# Designing a minibinder for a retroviral integrase domain

The target is the N-terminal domain of Moloney murine leukemia virus integrase.

Target sequence: MIENSSPYTSEHFHYTVTDIKDLTKLGAIYDKTKKYWVYQGKPVMPDQFTFELLDFLHQLTHLSFSKMKALLERSHSPYYMLNRDRTLKNITETCKACAQVNASKSLEHHHHHH

Starting binder: QDESLEEIAAAFLAWFPQFFRDNMAELLEDMFEEYEEDGPGGDDAEFAALRQALADQMRERFRRFMEYFRRRIERRRRRDADDQ

Co-folded model of the target and the binder:
């Protein structure tokens, strides 16, 4: 049996080629001693791990983009989350559960008007 | 210090549980703002029981997420030790 989980699972904490391009454009610095990227004095959380964390938080709570962003801004996170706001916006805008609730509320308001 | 992306993961395991505990009450309030807009007034005991059940569910889902994450790190550490 070929072990599929070992190298691919651990890569959630590695920077992809795309991450490195994004970090270079930001002016982030690679710390060769610690072997991670630093931006604004914080270790950078790679894009894939940022997605997994934000998706978990949204699926747990279904909070809006604005409420999620406010939560994250007050969190005192020790990390800079790569592509945080873009990723969060995508998660909240594509969430099916939120879309179903919003559609239901829209129908209720239309019905009440009549 | 010899640090790696696994060190970033370990720092996350130290930070994220505290972040979750510190924000749990506010997360519940934000969720219940949407429920209270649509819900009728139930008695306080029923509402409190629903709130507690939701909090318990959030804690259990959080626990499972953290366990999944710890297992991934442990598998990586075993492979690295075997390669030495």
């Amino acid at each position: 049996m070929i072990e599929n989980s070992s190298p691919y699972t651990s890569e959630h904490f590695h920077y992809t080629v795309t991450d490195i391009k994004d970090l270079t454009k930001l002016g982030a610095i690679y710390d060769k001693t610690k072997k991670y990227w630093v931006y604004q004095g914080k270790p950078v959380m790679p894009d894939q791990f940022t997605f997994e964390l934000l998706d978990f938080l949204h699926q747990l709570t279904h909070l809006s983009f604005s409420k999620m962003k406010a939560l994250l801004e007050r969190s005192h996170s020790p990390y800079y989350m790569l592509n945080r706001d873009r990723t969060l916006k995508n998660i909240t805008e594509t969430c099916k559960a939120c879309a179903q609730v919003n559609a239901s509320k829209s129908l209720e308001h239309h019905h009440h008007h009549h | 210090q010899d640090e790696s992306l696994e060190e970033i993961a370990a720092a996350f395991l130290a930070w994220f549980p505290q972040f979750f505990r510190d924000n749990m009450a506010e997360l519940l309030e934000d969720m219940f703002e949407e429920y209270e807009e649509d819900g009728p007034g139930g008695d306080d005991a029923e509402f409190a029981a629903l709130r507690q059940a939701l909090a318990d569910q959030m804690r259990e889902r959080f626990r499972r997420f953290m366990e999944y994450f710890r297992r991934r790190i442990e598998r990586r550490r075993r492979r690295d030790a075997d390669d030495q």

Every structure and outcome here is computed, so a verdict on binding is a prediction rather than a measurement.

## Where the two helices meet the target

Does M58Q+F69L weaken the starting design's binding? Prediction: Yes, greatly. On binder helix 2, M58 rests against target L60, and F69 against target F13 and F49. The mutant cannot be placed reliably. Trading away hydrophobic surface at both sites is a plausible cause, but their shares are unknown.

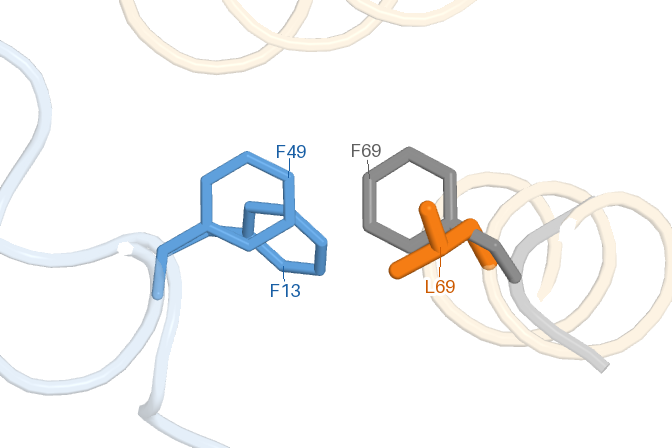
F69L beside target F13 and F49, with the old side chain gray, the new one orange and target residues blue. Each close-up shows one of several predicted models, with close polar atoms joined by dashes; the text follows the consensus of the predictions, so the two can differ.

Does L5Q+F16L hurt binding? Prediction: Yes, it does. On binder helix 1, L5 touches target F13, while F16 covers target L53, F56 and L57. The mutant's placement is uncertain, though polar glutamine and a smaller leucine may both cover these oily surfaces less well.

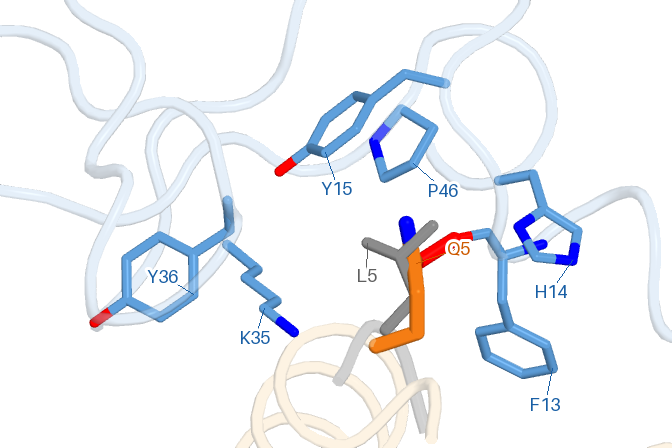
L5Q near target F13, Y15, Y36 and P46.

Is I8L+A9M a stronger or weaker binder than the starting design? Prediction: Much stronger. Early in helix 1, I8 lies against target Y36 and Y79. L8 lies against target F13, Y36 and P43, keeping the backbone hydrogen bond to Y79. Where A9 only grazes target F13, M9 reaches both H12 and F13. Together they probably fill this aromatic patch better, and the mutant becomes the working design.

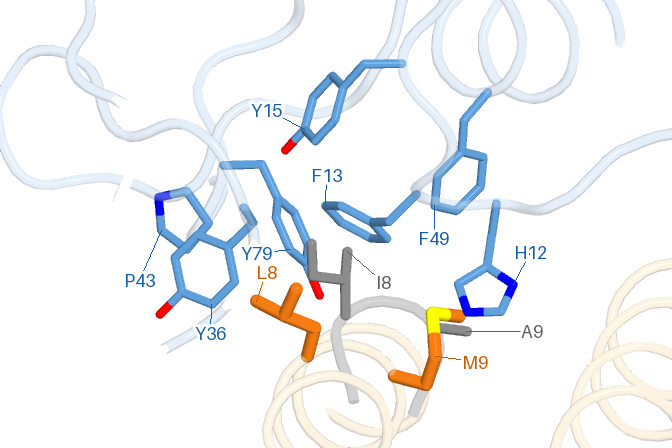
I8L+A9M among target H12, F13, Y36, P43 and Y79.

## Helix 1 beside target H62 to S75

Consider E34Q. Does it raise, lower or preserve binding? Prediction: It raises it. Binder E34 forms a salt bridge with target K105. Q34 instead hydrogen-bonds to the backbone of target H62 and S64 and nestles against L63 and S64, with a backbone hydrogen bond to K105. Binder Y35 also gains a bond to the H62 backbone. An amide can donate hydrogen bonds where a carboxylate cannot, which likely suits this loop. Q34 joins the working design.

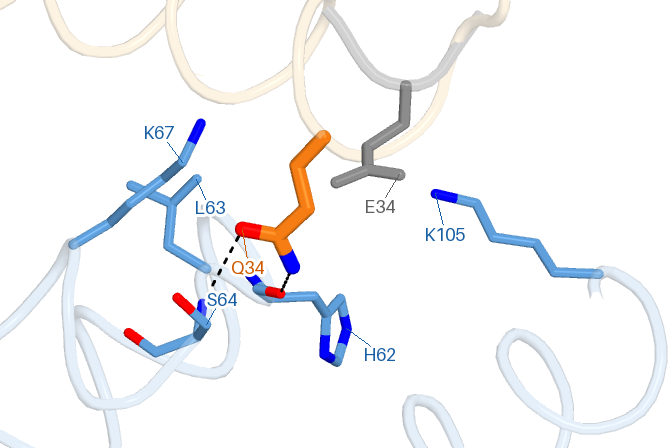
E34Q with target H62, L63, S64, K67 and K105.

What about F19E+L27Q: good or bad for binding? Prediction: Bad, with a steep drop. Binder F19 sits on target L57, L71 and S75, and binder L27 shares L71. No trustworthy arrangement emerges for the mutant. Burying a charge and an amide against leucines would probably be costly.

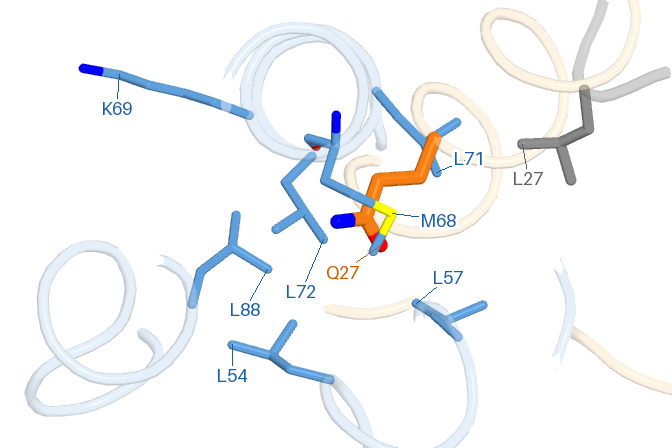
L27Q laid onto the earlier pose, near target L57, M68, L71 and L72.

Does M9L+Q34E do anything to binding at all? Prediction: Yes, it weakens it. Binder L9 still meets target F13 and adds H12. E34, however, gives up glutamine's bonds to the target H62 and S64 backbone and merely brushes K105, while binder Y35 lets go of H62. Since E34Q helps on its own, its reversal is the likelier cause.

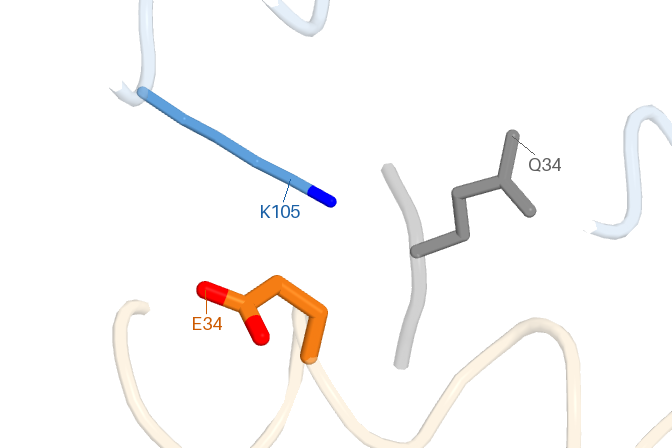
Q34E near target K105, with the old binder laid onto the new pose.

Does F19S weaken binding? Prediction: Yes, severely. The binder's ring no longer covers target L57, L71 and S75. Serine scarcely reaches target P78, and the binder docks differently. This single substitution suggests that F19 anchors the pose.

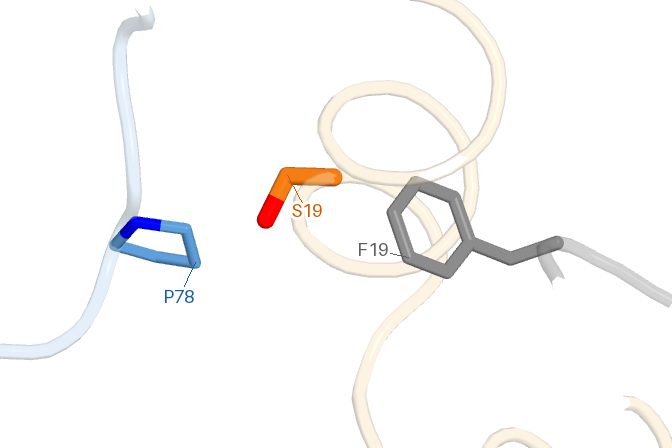
F19S near target P78, with the old binder laid onto the new pose.

Does E26L+Y35L hurt binding? Prediction: Yes, badly. Binder E26 forms a salt bridge with target R74, which leucine hardly touches. Binder Y35 bonds to the target H62 backbone and leans on H62 and V101, whereas L35 finds no lasting partner. The bridge from binder E33 to target K67 also goes. Leucine probably cannot replace the polar groups along this edge.

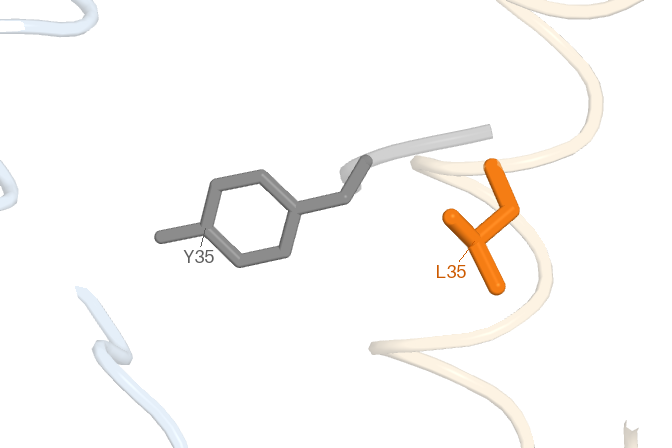
Y35L, with the old binder laid onto the new pose and no target residue close enough to draw.

## Helix 2 and the binder's N-terminus

Is Q1F+F62W stronger or weaker than the working design? Prediction: Far weaker. Binder Q1, at the chain's tip, only skims target K35, while F62 on helix 2 presses against target F56. Tryptophan may be too bulky there, but without a dependable model of the complex the cause stays open.

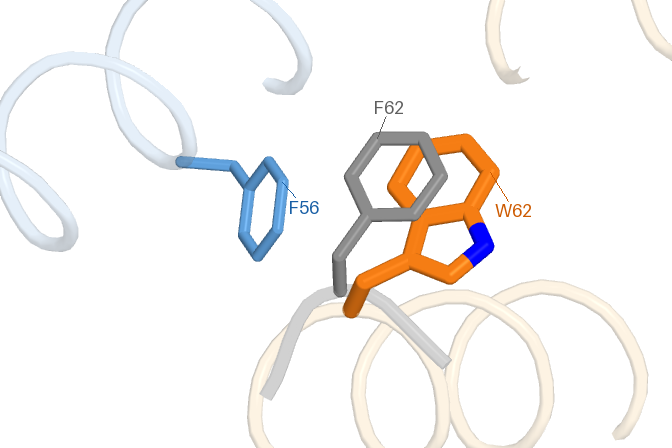
F62W beside target F56.

Consider R72H. Does it raise, lower or preserve binding? Prediction: It lowers it. In the working design, binder R72 forms a salt bridge with target E11. The shorter, mostly uncharged histidine lies against target H12 instead, so the lost charge pair is a likely reason. Far away, binder Y35 also releases target H62.

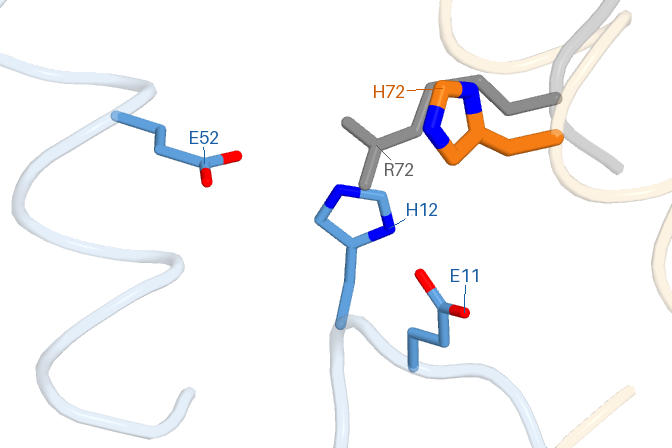
R72H with target E11, H12 and E52.

And M58Q+R61E: good or bad for binding? Prediction: Bad, by a wide margin. Both original binder residues contact target L60, and R61 also hydrogen-bonds to the target Q59 backbone. The mutant's position is unresolved. Glutamate cannot donate that bond, and glutamine is a more polar neighbour for L60. M58Q appears in two much weaker mutants, though never alone.

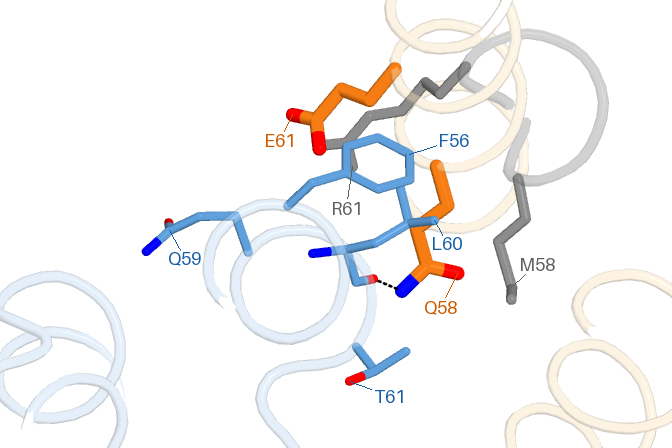
M58Q+R61E beside target F56, Q59, L60 and T61.

## Along the face of helix 1

Does S4W+D30W do anything to binding? Prediction: Yes, it weakens it sharply. Binder S4 hydrogen-bonds to the target K34 backbone, whereas W4 lies on target F13, Y15 and P46. Binder W30 keeps aspartate's neighbours, target L63 and K67, but not its charge. The binder shifts, and its E33 loses the bridge to K67. The two large rings may gain local contact at the expense of overall fit.

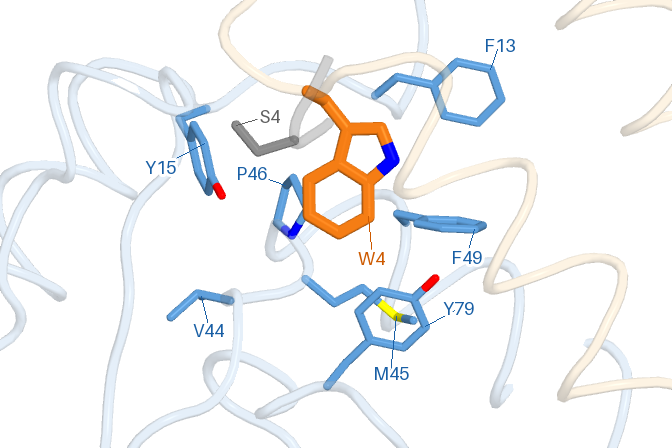
S4W near target F13, Y15 and P46, with the old binder laid onto the new pose.

Does F20Y weaken binding? Prediction: Yes, greatly. Binder F20 sits against target L60, but tyrosine makes only glancing contact, and binder M31 loses target T61. The only addition is a hydroxyl, which suggests that this site lacks either room or a partner for it.

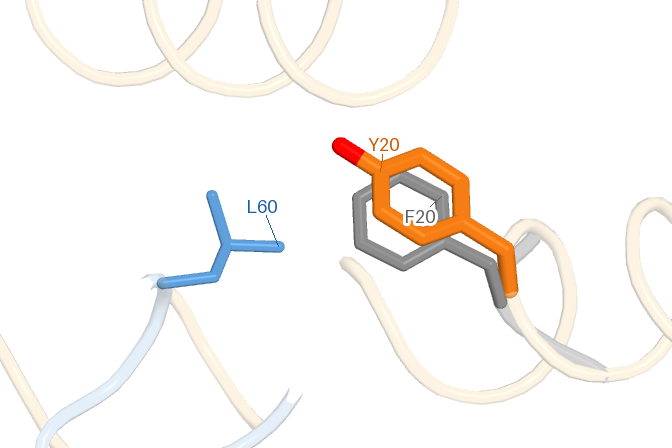
F20Y beside target L60.

Does D30L+Q34A hurt binding? Prediction: Yes, considerably. Binder L30 retains target L63 but drops K67, a natural partner for aspartate. Binder A34 has no amide for the target H62 and S64 backbone and only brushes K105. The pose shifts and binder Y35 leaves H62, again suggesting that polar contacts position this end of the helix.

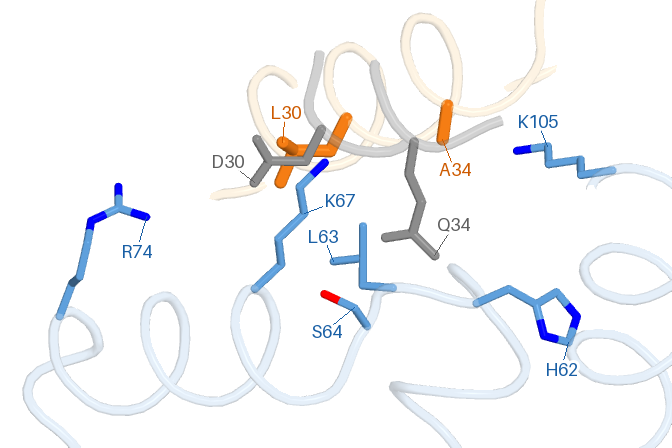
D30L+Q34A with target H62, L63, S64, K67 and K105.

## The surfaces around target F49 and L71

Is E26W+F69H stronger or weaker than the working design? Prediction: Much weaker. Binder W26 lies against target L71 and R74 but cannot form glutamate's salt bridge. Binder F69 contacts target H12 and F49, while the more polar H69 keeps only F49. Either change could account for the decline.

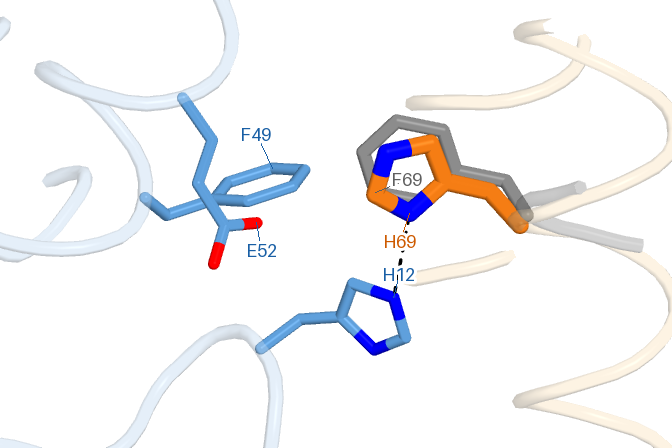
F69H with target H12, F49 and E52.

Consider E33W+F69K. Does it raise, lower or preserve binding? Prediction: It lowers it substantially. Binder W33 forfeits the salt bridge to target K67 and finds no consistent contact. Binder K69 leaves target H12, keeps F49 and gains a bridge to E52. That new pair apparently cannot offset the lost one, the cost of a charge beside F49, or both.

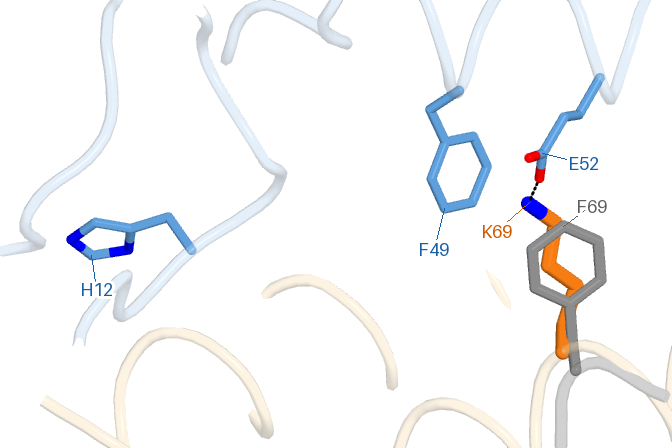
F69K with target H12, F49 and E52.

How about F12A+F69M: good or bad for binding? Prediction: Good, as affinity rises. Binder F12 touches target M45, F49, L53 and Y79. A12 keeps only F49 and Y79, including the backbone hydrogen bond to Y79. Binder M69 leaves target H12 and spans F13, F49 and E52. Binder M9 now reaches F49, and binder A11 replaces L8 in backbone bonding to Y79. Removing two rings may let the helices settle around F49, though neither substitution is tested alone. Both enter the working design.

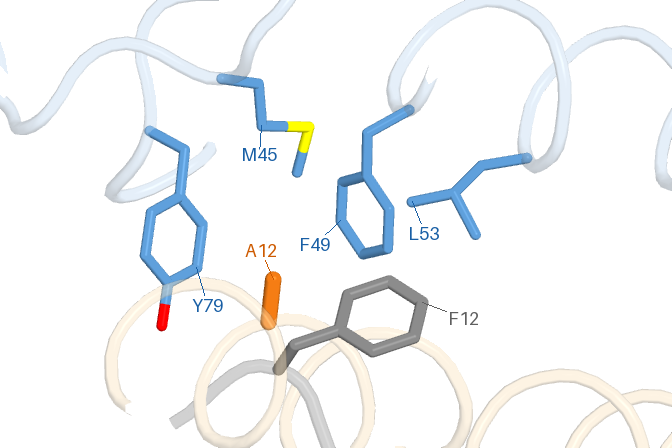
F12A among target M45, F49, L53 and Y79.

Does L27M+D38Q do anything to binding at all? Prediction: Not really, it is about neutral. Binder M27 keeps leucine's contact with target L71 and adds T61 and L63. Position 38, in a binder loop, stays clear of the target with either residue. The extra contacts bring no evident benefit, and the working design stays as it is.

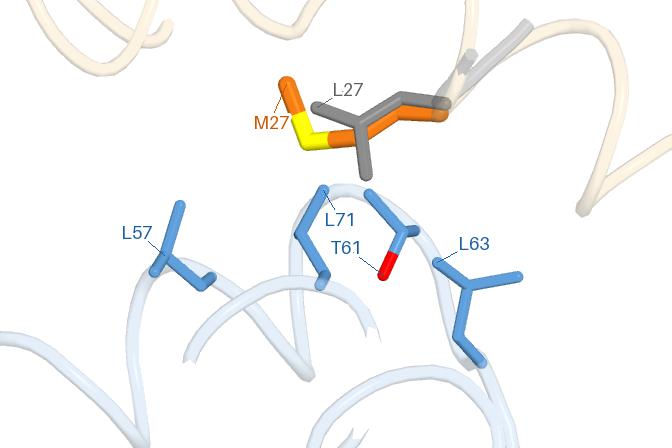
L27M with target L57, T61, L63 and L71.

## What this target wants from a binder

The best design carries I8L+A9M+F12A+E34Q+F69M. It is predicted to bind far better than the start, with a confidently modelled interface.

Final binder: QDESLEELMAAALAWFPQFFRDNMAELLEDMFEQYEEDGPGGDDAEFAALRQALADQMRERFRRFMEYMRRRIERRRRRDADDQ

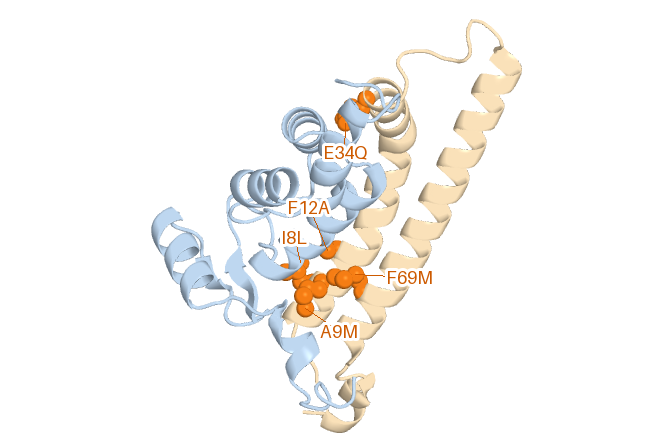
The final complex, with the target pale blue, the binder pale orange and the side chains that differ from the start as orange spheres.

The predictions favor a hydrophobic centre. Binder F19 on target L57 and L71, and binder F20 on target L60, have the clearest support, each from a single substitution. Paired substitutions also argue for keeping binder F16, M58 and F62, and position 27 appears to accept leucine or methionine.

Around target F13, Y36, F49 and Y79, they favor nonpolar side chains that fit together: binder L8 with M9, and a small A12 with a flexible M69.

At the edges, they favor matched polar groups. Binder Q34 bonds to the target H62 and S64 backbone, and binder R72 finds an acidic partner, target E52 in the final model. With less certainty, they support binder E26 against target R74, binder D30 and E33 against target K67, and binder R61 against the target Q59 backbone.

They argue against small or charged residues at binder position 19, a hydroxyl at 20, and replacing polar edge residues with leucine or tryptophan. Every tryptophan substitution belongs to a pair predicted to bind much more weakly, so added bulk is no dependable substitute for fit.